# Side-chain changes in a minibinder against a DUF2958 domain-containing protein

The binder covered a largely acidic surface of its target, a DUF2958 domain-containing protein from Coriobacteriia. Strands formed much of the site, mixing carboxylates with aromatic and other nonpolar side chains, and loops and helices supplied the rest.

Target sequence: MCSAEIGNQPLYSQDGKKAETVVYGHWFSCLNGWDFYATEYDEETGDMFGFVFGAVPEMGYFNLAELEEINRKYGMNFFERETYFTPKRAIEIPRIAEAFGYLWEK

Starting minibinder, 84 residues: MLREVVREIAIEIMREYGVTDEEDIENFIQEVYIGARRKRDFREYYGTKKGKRYLARWIYYRFLQAVLEGKFKNWPEIKEKLLN

Computed backbone of the complex, before any changes:
């Protein structure tokens, strides 16, 4: 489970914050190098919005049930949650700063 | 059709921010459609209100990236509108 504080961040609640966007959770795969950093969460649907490092870095949506479905299909922890992740600004996360920092420069 | 929904959303965004070149408009629409059709959730839910909202937000961020990468001939003017 990500930080309980993400429960106070519904979809669109951090729109426009750029570098000051707070990230509340991180899921990753050591097998393919994908990362998912959640900034907003819809508790009703399980949908997350944030920084997605799949085939290309993008701002986009992901869903925790889908990550867990992939784990079941592979019979392993293909995607793992960073258990003790603490909320921090997107600019403080090296991978996010590297991939998205140019969008926040004037 | 997903292509038509993508087109409608992308045109609305581009008109709001002053994209003028017809070739740039069509290139952006095609690029975001190609990206969107690879995503199961967009393919399955683009006809719903929720799916259209997710798609619109996703296209907006693709648009922002394209502007800052200089893919629109008038990108400096567009960037100024984005900053306001």
């Amino acid at each position: 489970m990500c930080s309980a504080e993400i429960g106070n961040q519904p979809l669109y609640s951090q729109d426009g914050k750029k570098a000051e966007t707070v990230v509340y959770g991180h899921w990753f795969s050591c097998l393919n190098g994908w990362d998912f950093y959640a900034t907003e969460y819809d508790e009703e649907t399980g949908d997350m919005f944030g920084f997605v490092f799949g085939a290309v870095p993008e701002m986009g949506y992901f869903n925790l049930a889908e990550l867990e479905e992939i784990n079941r299909k592979y019979g392993m922890n293909f995607f793992e949650r960073e258990t003790y992740f603490t909320p921090k600004r997107a600019i403080e996360i090296p991978r996010i700063a590297e991939a998205f920092g140019y969008l926040w420069e004037k | 059709m997903l292509r038509e929904v993508v087109r409608e959303i992308a045109i609305e965004i581009m008109r709001e921010y002053g994209v003028t070149d017809e070739e740039d408009i069509e290139n952006f629409i095609q690029e975001v459609y190609i990206g969107a059709r690879r995503k199961r959730d967009f393919r399955e839910y683009y006809g719903t209100k929720k799916g259209k909202r997710y798609l619109a937000r996703w296209i907006y961020y693709r648009f922002l990236q394209a502007v800052l990468e200089g893919k629109f001939k008038n990108w400096p003017e567009i960037k100024e509108k984005l900053l306001n």

Every structure and binding outcome described here was computed, and none was measured.

The starting design faced the target mainly through helix 4, with further contacts around the beginning of helix 3. Each step made one mutation in the incumbent, the best design up to that point.

## Step 1: W58Q

W58Q, in helix 4, left predicted binding about the same, and the starting design remained the incumbent. The tryptophan had hydrogen-bonded to target E58. Glutamine instead lay against target G60 and Y61 and bonded to the latter's backbone, while binder Q65 lost its hydrogen bond to target Y102. The new contacts may have offset the lost ones.

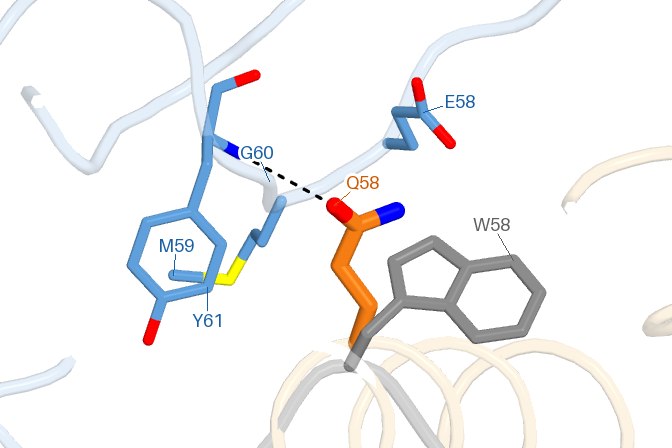
W58Q beside target E58, G60 and Y61, with the old side chain gray, the new one orange and target residues blue. Dashes in these pictures mark polar contacts in a single prediction; the description keeps to bonds found in a majority of the models.

## Step 2: Y54S

Y54S was predicted to be harmless, but brought no gain and was not kept. The helix 4 tyrosine had touched target L11, D47 and Y61, hydrogen-bonding to D47. Serine kept the Y61 contact and made a backbone hydrogen bond to target Y12. Binder K50 switched from target D47 to D42 and E44, and binder Q65 lost its bond to target Y102. The ring appeared dispensable.

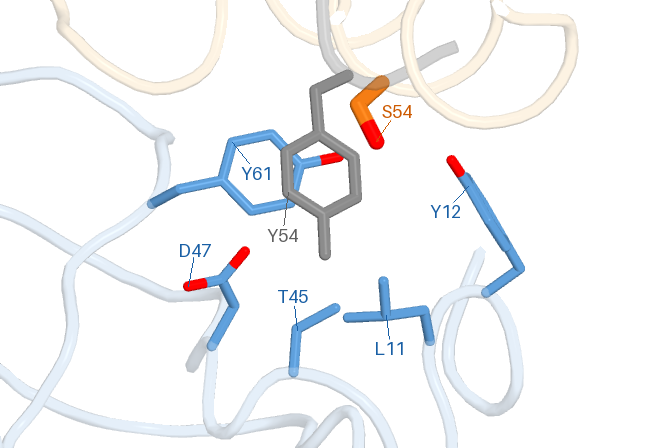
Y54S with target L11, Y12, D47 and Y61.

## Step 3: R53Y

Predicted binding was weaker with R53Y. The helix 4 arginine had only grazed target Y12, and the variant could not be placed reliably, so contacts did not explain the loss. Removing a positive charge near an acidic surface may have contributed.

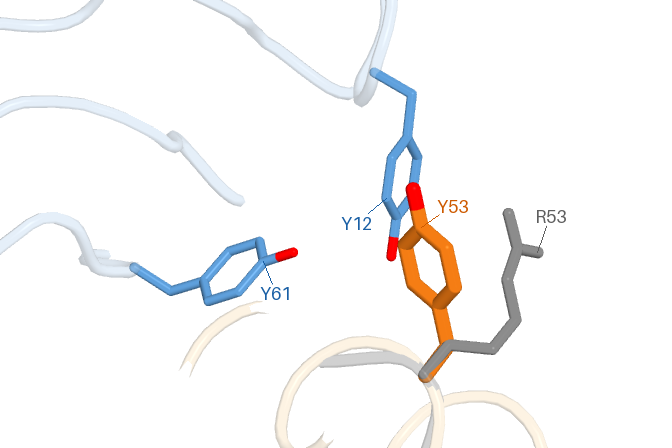
R53Y laid onto the earlier design's pose, near target Y12 and Y61.

## Step 4: K39R

K39R, in the loop before helix 3, caused a large predicted loss. Lysine had formed a salt bridge with target E58, whereas the arginine variant had no dependable binding geometry. Because the charge was preserved, the bulkier, flatter guanidinium group may have fitted poorly.

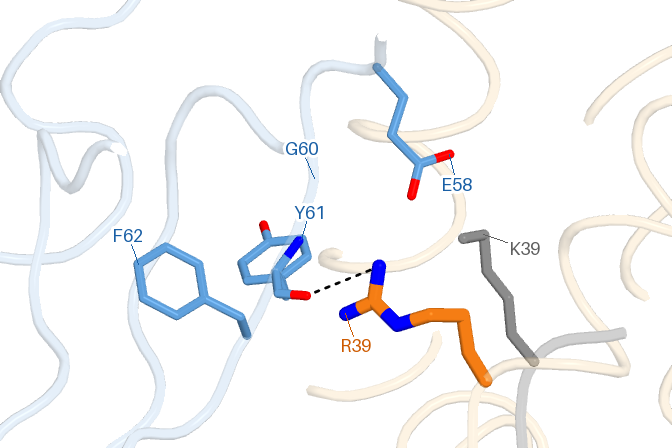
K39R near target E58, G60, Y61 and F62.

## Step 5: K50A

K50A was predicted to be harmful. Alanine removed the helix 4 amine that had paired with target D47, and the binder's placement became uncertain. This suggested that the salt bridge helped hold that part of the helix.

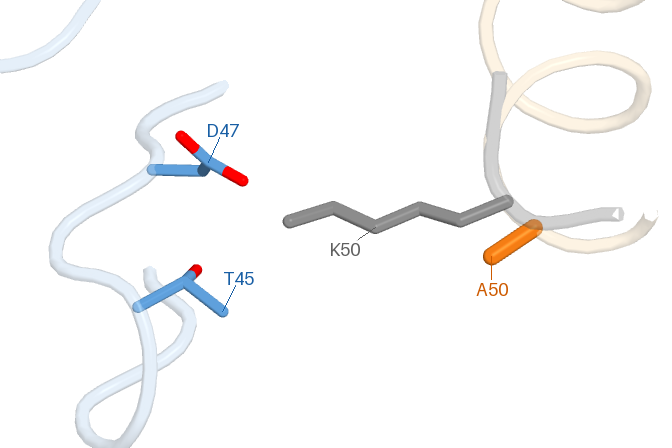
K50A overlaid on the earlier design's pose, with target T45 and D47.

## Step 6: K39V

With K39V, predicted binding was far weaker. Short, branched and uncharged, valine could not replace the loop's salt bridge to target E58, and no convincing complex emerged. Nonpolar bulk seemed a poor substitute for lysine.

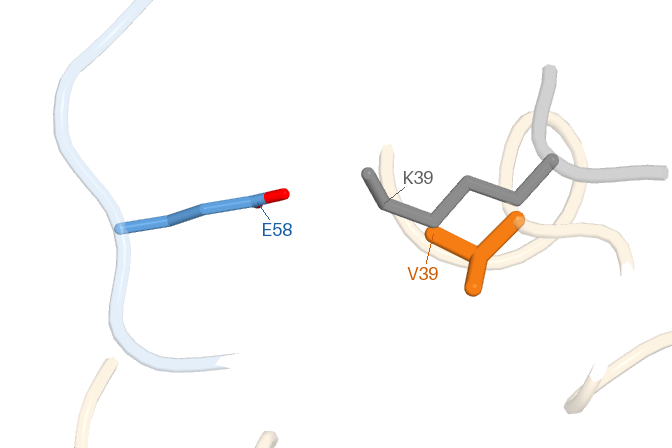
K39V beside target E58.

## Step 7: K39G

K39G gave a predicted loss, though a smaller one than arginine or valine. Glycine also gave up the bridge to target E58 and left the binding mode unresolved. The loop may have tolerated a missing side chain better than an ill-fitting one.

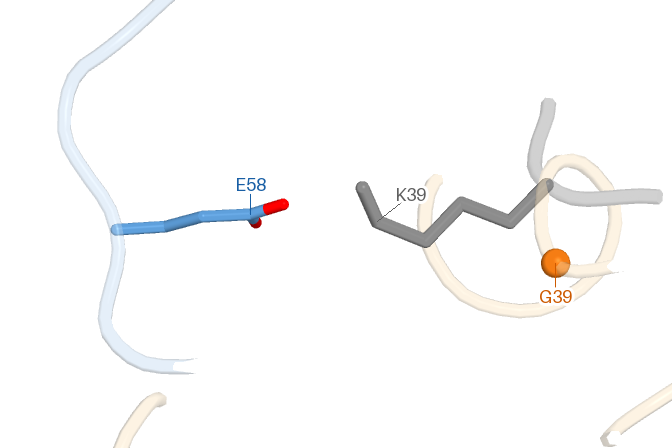
K39G and target E58.

## Step 8: K50N

K50N weakened predicted binding, so the starting design was still the incumbent. Asparagine was too short and lacked the charge to reproduce lysine's bridge to target D47, and the variant had no reliable placement. Together with alanine, it pointed to a need for charge or reach beyond simple polarity.

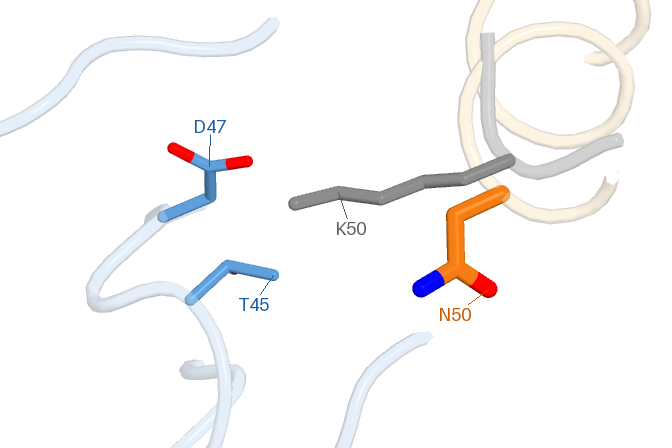
K50N near target T45 and D47.

## Step 9: Y54M

Y54M produced a predicted gain and became the incumbent. Methionine kept tyrosine's contacts with target L11, D47 and Y61, exchanging the hydrogen bond to D47 for backbone hydrogen bonds to target Y12 and Y61. Its flexible, nonpolar chain may have let the helix settle better while preserving packing that serine had lost.

Elsewhere, binder R40 met target E66 and bridged to target E69, while binder D41 came near the like-charged target D47. Binder Y61 and Q65 lost their hydrogen bonds to target D15 and Y102, respectively.

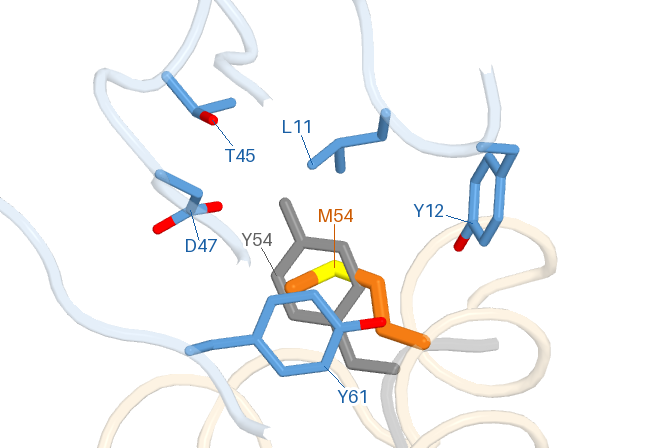
Y54M among target L11, Y12, D47 and Y61.

## Step 10: Y61K

Y61K, made on the Y54M design, was predicted to be very harmful. The binder's helix 4 tyrosine had rested against target F49, M59 and L103, and the lysine variant could not be positioned with confidence. A charged amine was probably ill suited to this hydrophobic patch.

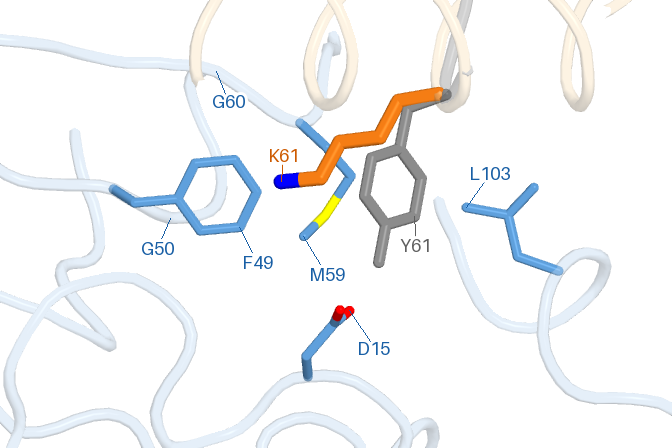
Y61K laid onto the earlier design's pose, by target F49, M59 and L103.

## Step 11: R57Y

A large predicted loss followed R57Y. In helix 4, arginine had lain against target Y12 and F49 while forming a salt bridge with target E40. Tyrosine could in principle supply packing but not the charge, which may explain why no trustworthy complex was obtained.

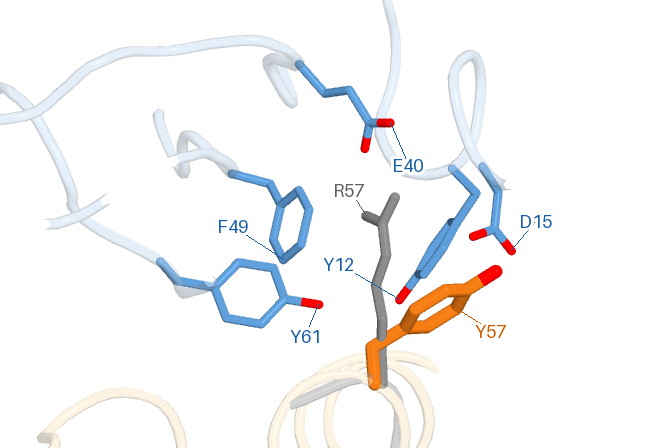
R57Y overlaid on the earlier design's pose, with target Y12, D15, E40 and F49.

## Step 12: L68H

L68H made predicted binding far stronger, and Y54M + L68H became the incumbent. Histidine, further along helix 4, contacted target Y102 just as leucine had. Binder L83 gained a contact with target K106, and binder W58 lost its hydrogen bond to target E58. A polar aromatic ring may have suited the target tyrosine better, but the contacts did not account for so large a change.

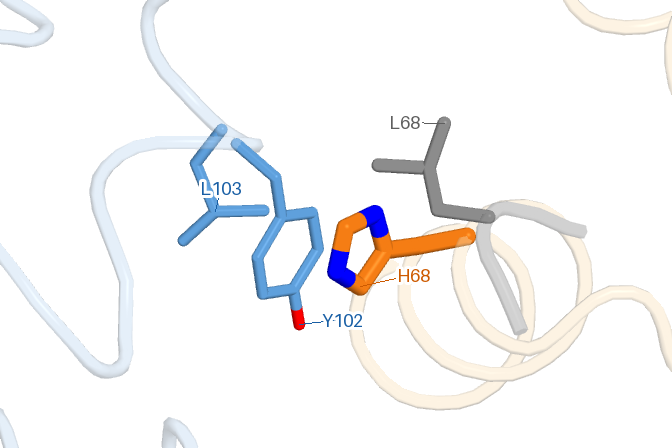
L68H beside target Y102 and L103.

## Step 13: H68M

H68M was predicted to be harmful and was dropped. Methionine touched target L103 as well as Y102. Binder W58 regained its bond to target E58 and met target Y61, while binder Y61 bonded to target D15 but left target L103. The added contacts did not explain the loss, which was consistent with a preference for histidine's ring.

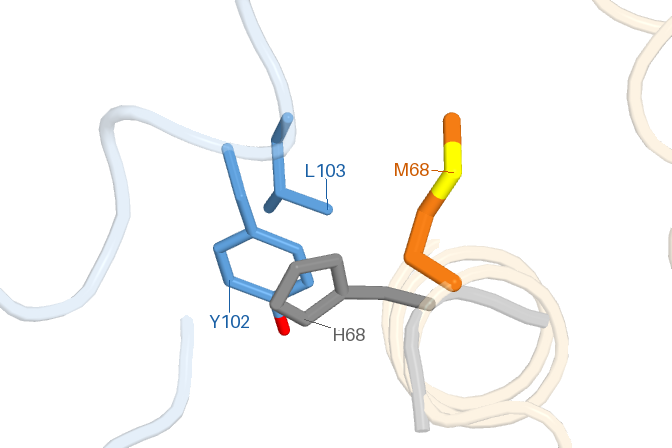
H68M with target Y102 and L103.

## Step 14: D41V

D41V was predicted to be helpful, making Y54M + L68H + D41V the incumbent. The helix 3 aspartate had sat close to target D47 and E66, both also negative. Valine nestled against target T45 and D47, plausibly replacing repulsion with packing. Binder Y45 also reached target T45, binder K50 bridged to target E44, and binder W58 recovered its bond to target E58.

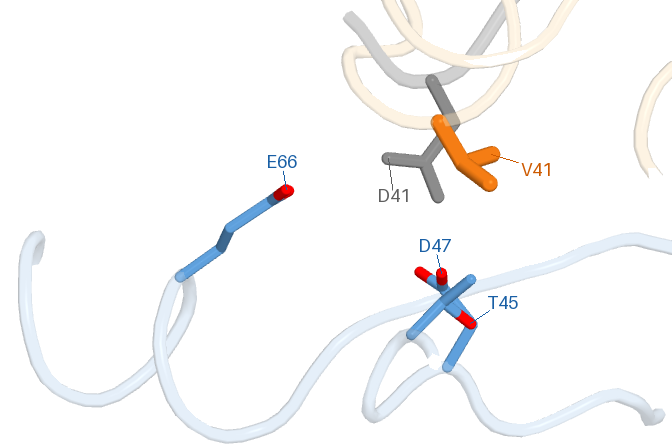
D41V near target T45, D47 and E66.

## Step 15: L64W

L64W made little difference to predicted binding and was not carried forward. The helix 4 leucine had touched target L103, and tryptophan extended that contact to target Y102. Leucine apparently already supplied the useful packing here.

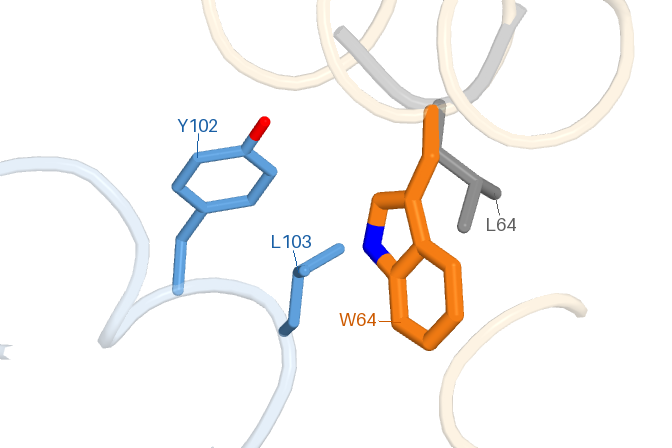
L64W beside target Y102 and L103.

## Step 16: H68V

Predicted binding was weaker after H68V. Valine still met target Y102, but binder Q65 lost a hydrogen bond to the backbone of target P57. Leucine, methionine and valine had each fared worse than histidine, suggesting that nonpolar contact alone did not reproduce its contribution.

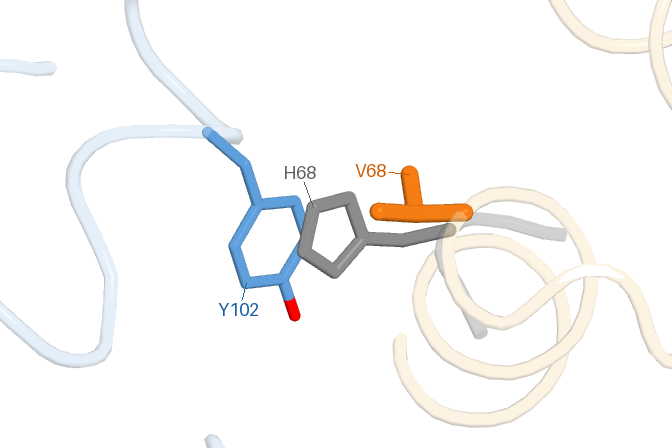
H68V and target Y102.

## Step 17: M54Y

Restoring tyrosine with M54Y brought a predicted loss. It regained the hydrogen bond to target D47, which binder K50 also bridged again. However, the backbone bond to target Y12 disappeared, binder V41 left target T45 and D47, and binder Y45 left target T45. The rigid ring may have hindered close seating of the binder, and methionine stayed.

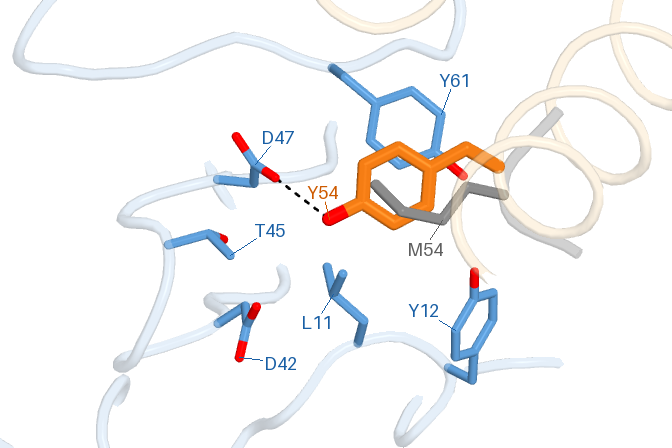
M54Y among target L11, Y12, T45, D47 and Y61.

## Step 18: R57W

R57W left predicted binding far weaker. The incumbent's arginine had bridged target D15 and E40 while touching target Y12 and F49, and with tryptophan the binding mode was uncertain. As with tyrosine, an uncharged ring seemed unable to serve both the acidic and the aromatic neighbours.

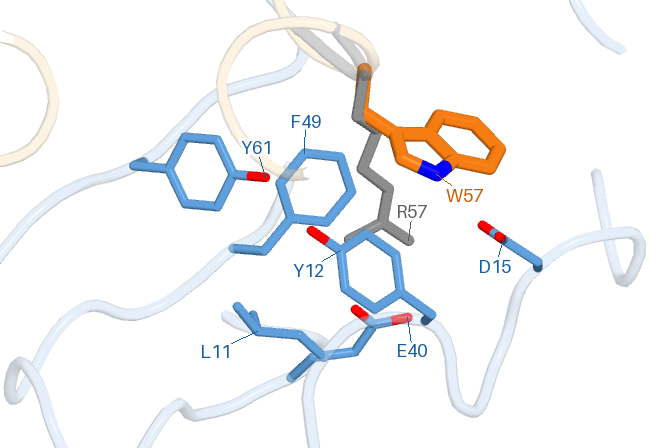
R57W laid onto the earlier design's pose, near target Y12, D15, E40 and F49.

## Step 19: Y61L

Y61L was predicted to be harmless but did not displace the incumbent. Leucine kept the contacts with target F49 and M59, though not L103, and binder M54 lost its backbone bond to target Y61. Set beside the lysine result, this suggested that hydrophobic character mattered more than aromaticity at binder position 61.

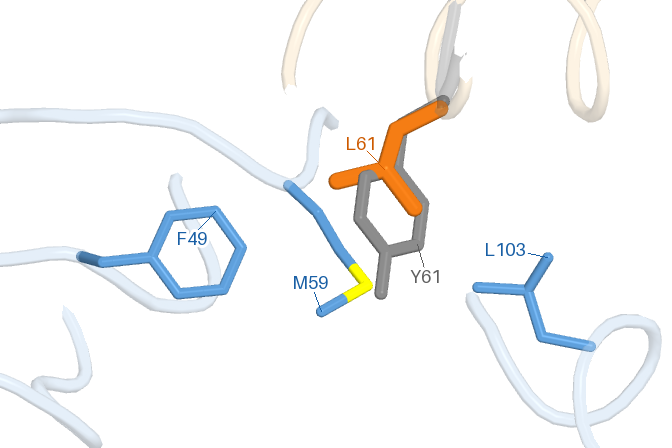
Y61L with target F49, M59 and L103.

## Y54M + L68H + D41V

The best design overall carried Y54M + L68H + D41V. Its predicted binding was far stronger than that of the start, and its interface was modelled with confidence.

Final sequence: MLREVVREIAIEIMREYGVTDEEDIENFIQEVYIGARRKRVFREYYGTKKGKRMLARWIYYRFLQAVHEGKFKNWPEIKEKLLN

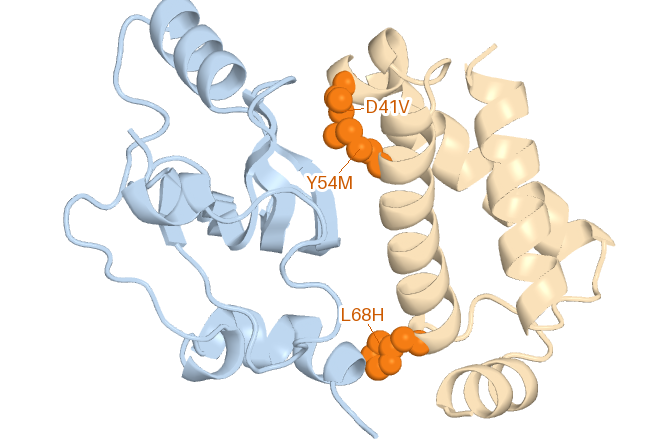
The final complex, with the target pale blue, the binder pale orange and side chains that differ from the start as orange spheres.

The predictions favored positive side chains facing the target's carboxylates: binder K39 at target E58, binder K50 at target D42 and E44, and binder R57 at target D15 and E40. Every replacement tried at these positions, and at binder R53, was predicted to be harmful, even arginine at 39. Binder R40 and R62 formed further salt bridges but were not varied.

For packing, the predictions favored methionine at binder position 54 against target L11 and Y61, valine at 41 against target T45 and D47, and histidine at 68 against target Y102. Binder position 61 accepted tyrosine or leucine over target F49 and M59, while 58 tolerated glutamine and 64 tolerated tryptophan. The choices predicted to be worth avoiding in the binder were aspartate at 41, aromatic rings at 57, lysine at 61 and aliphatic side chains at 68, even where they added contacts.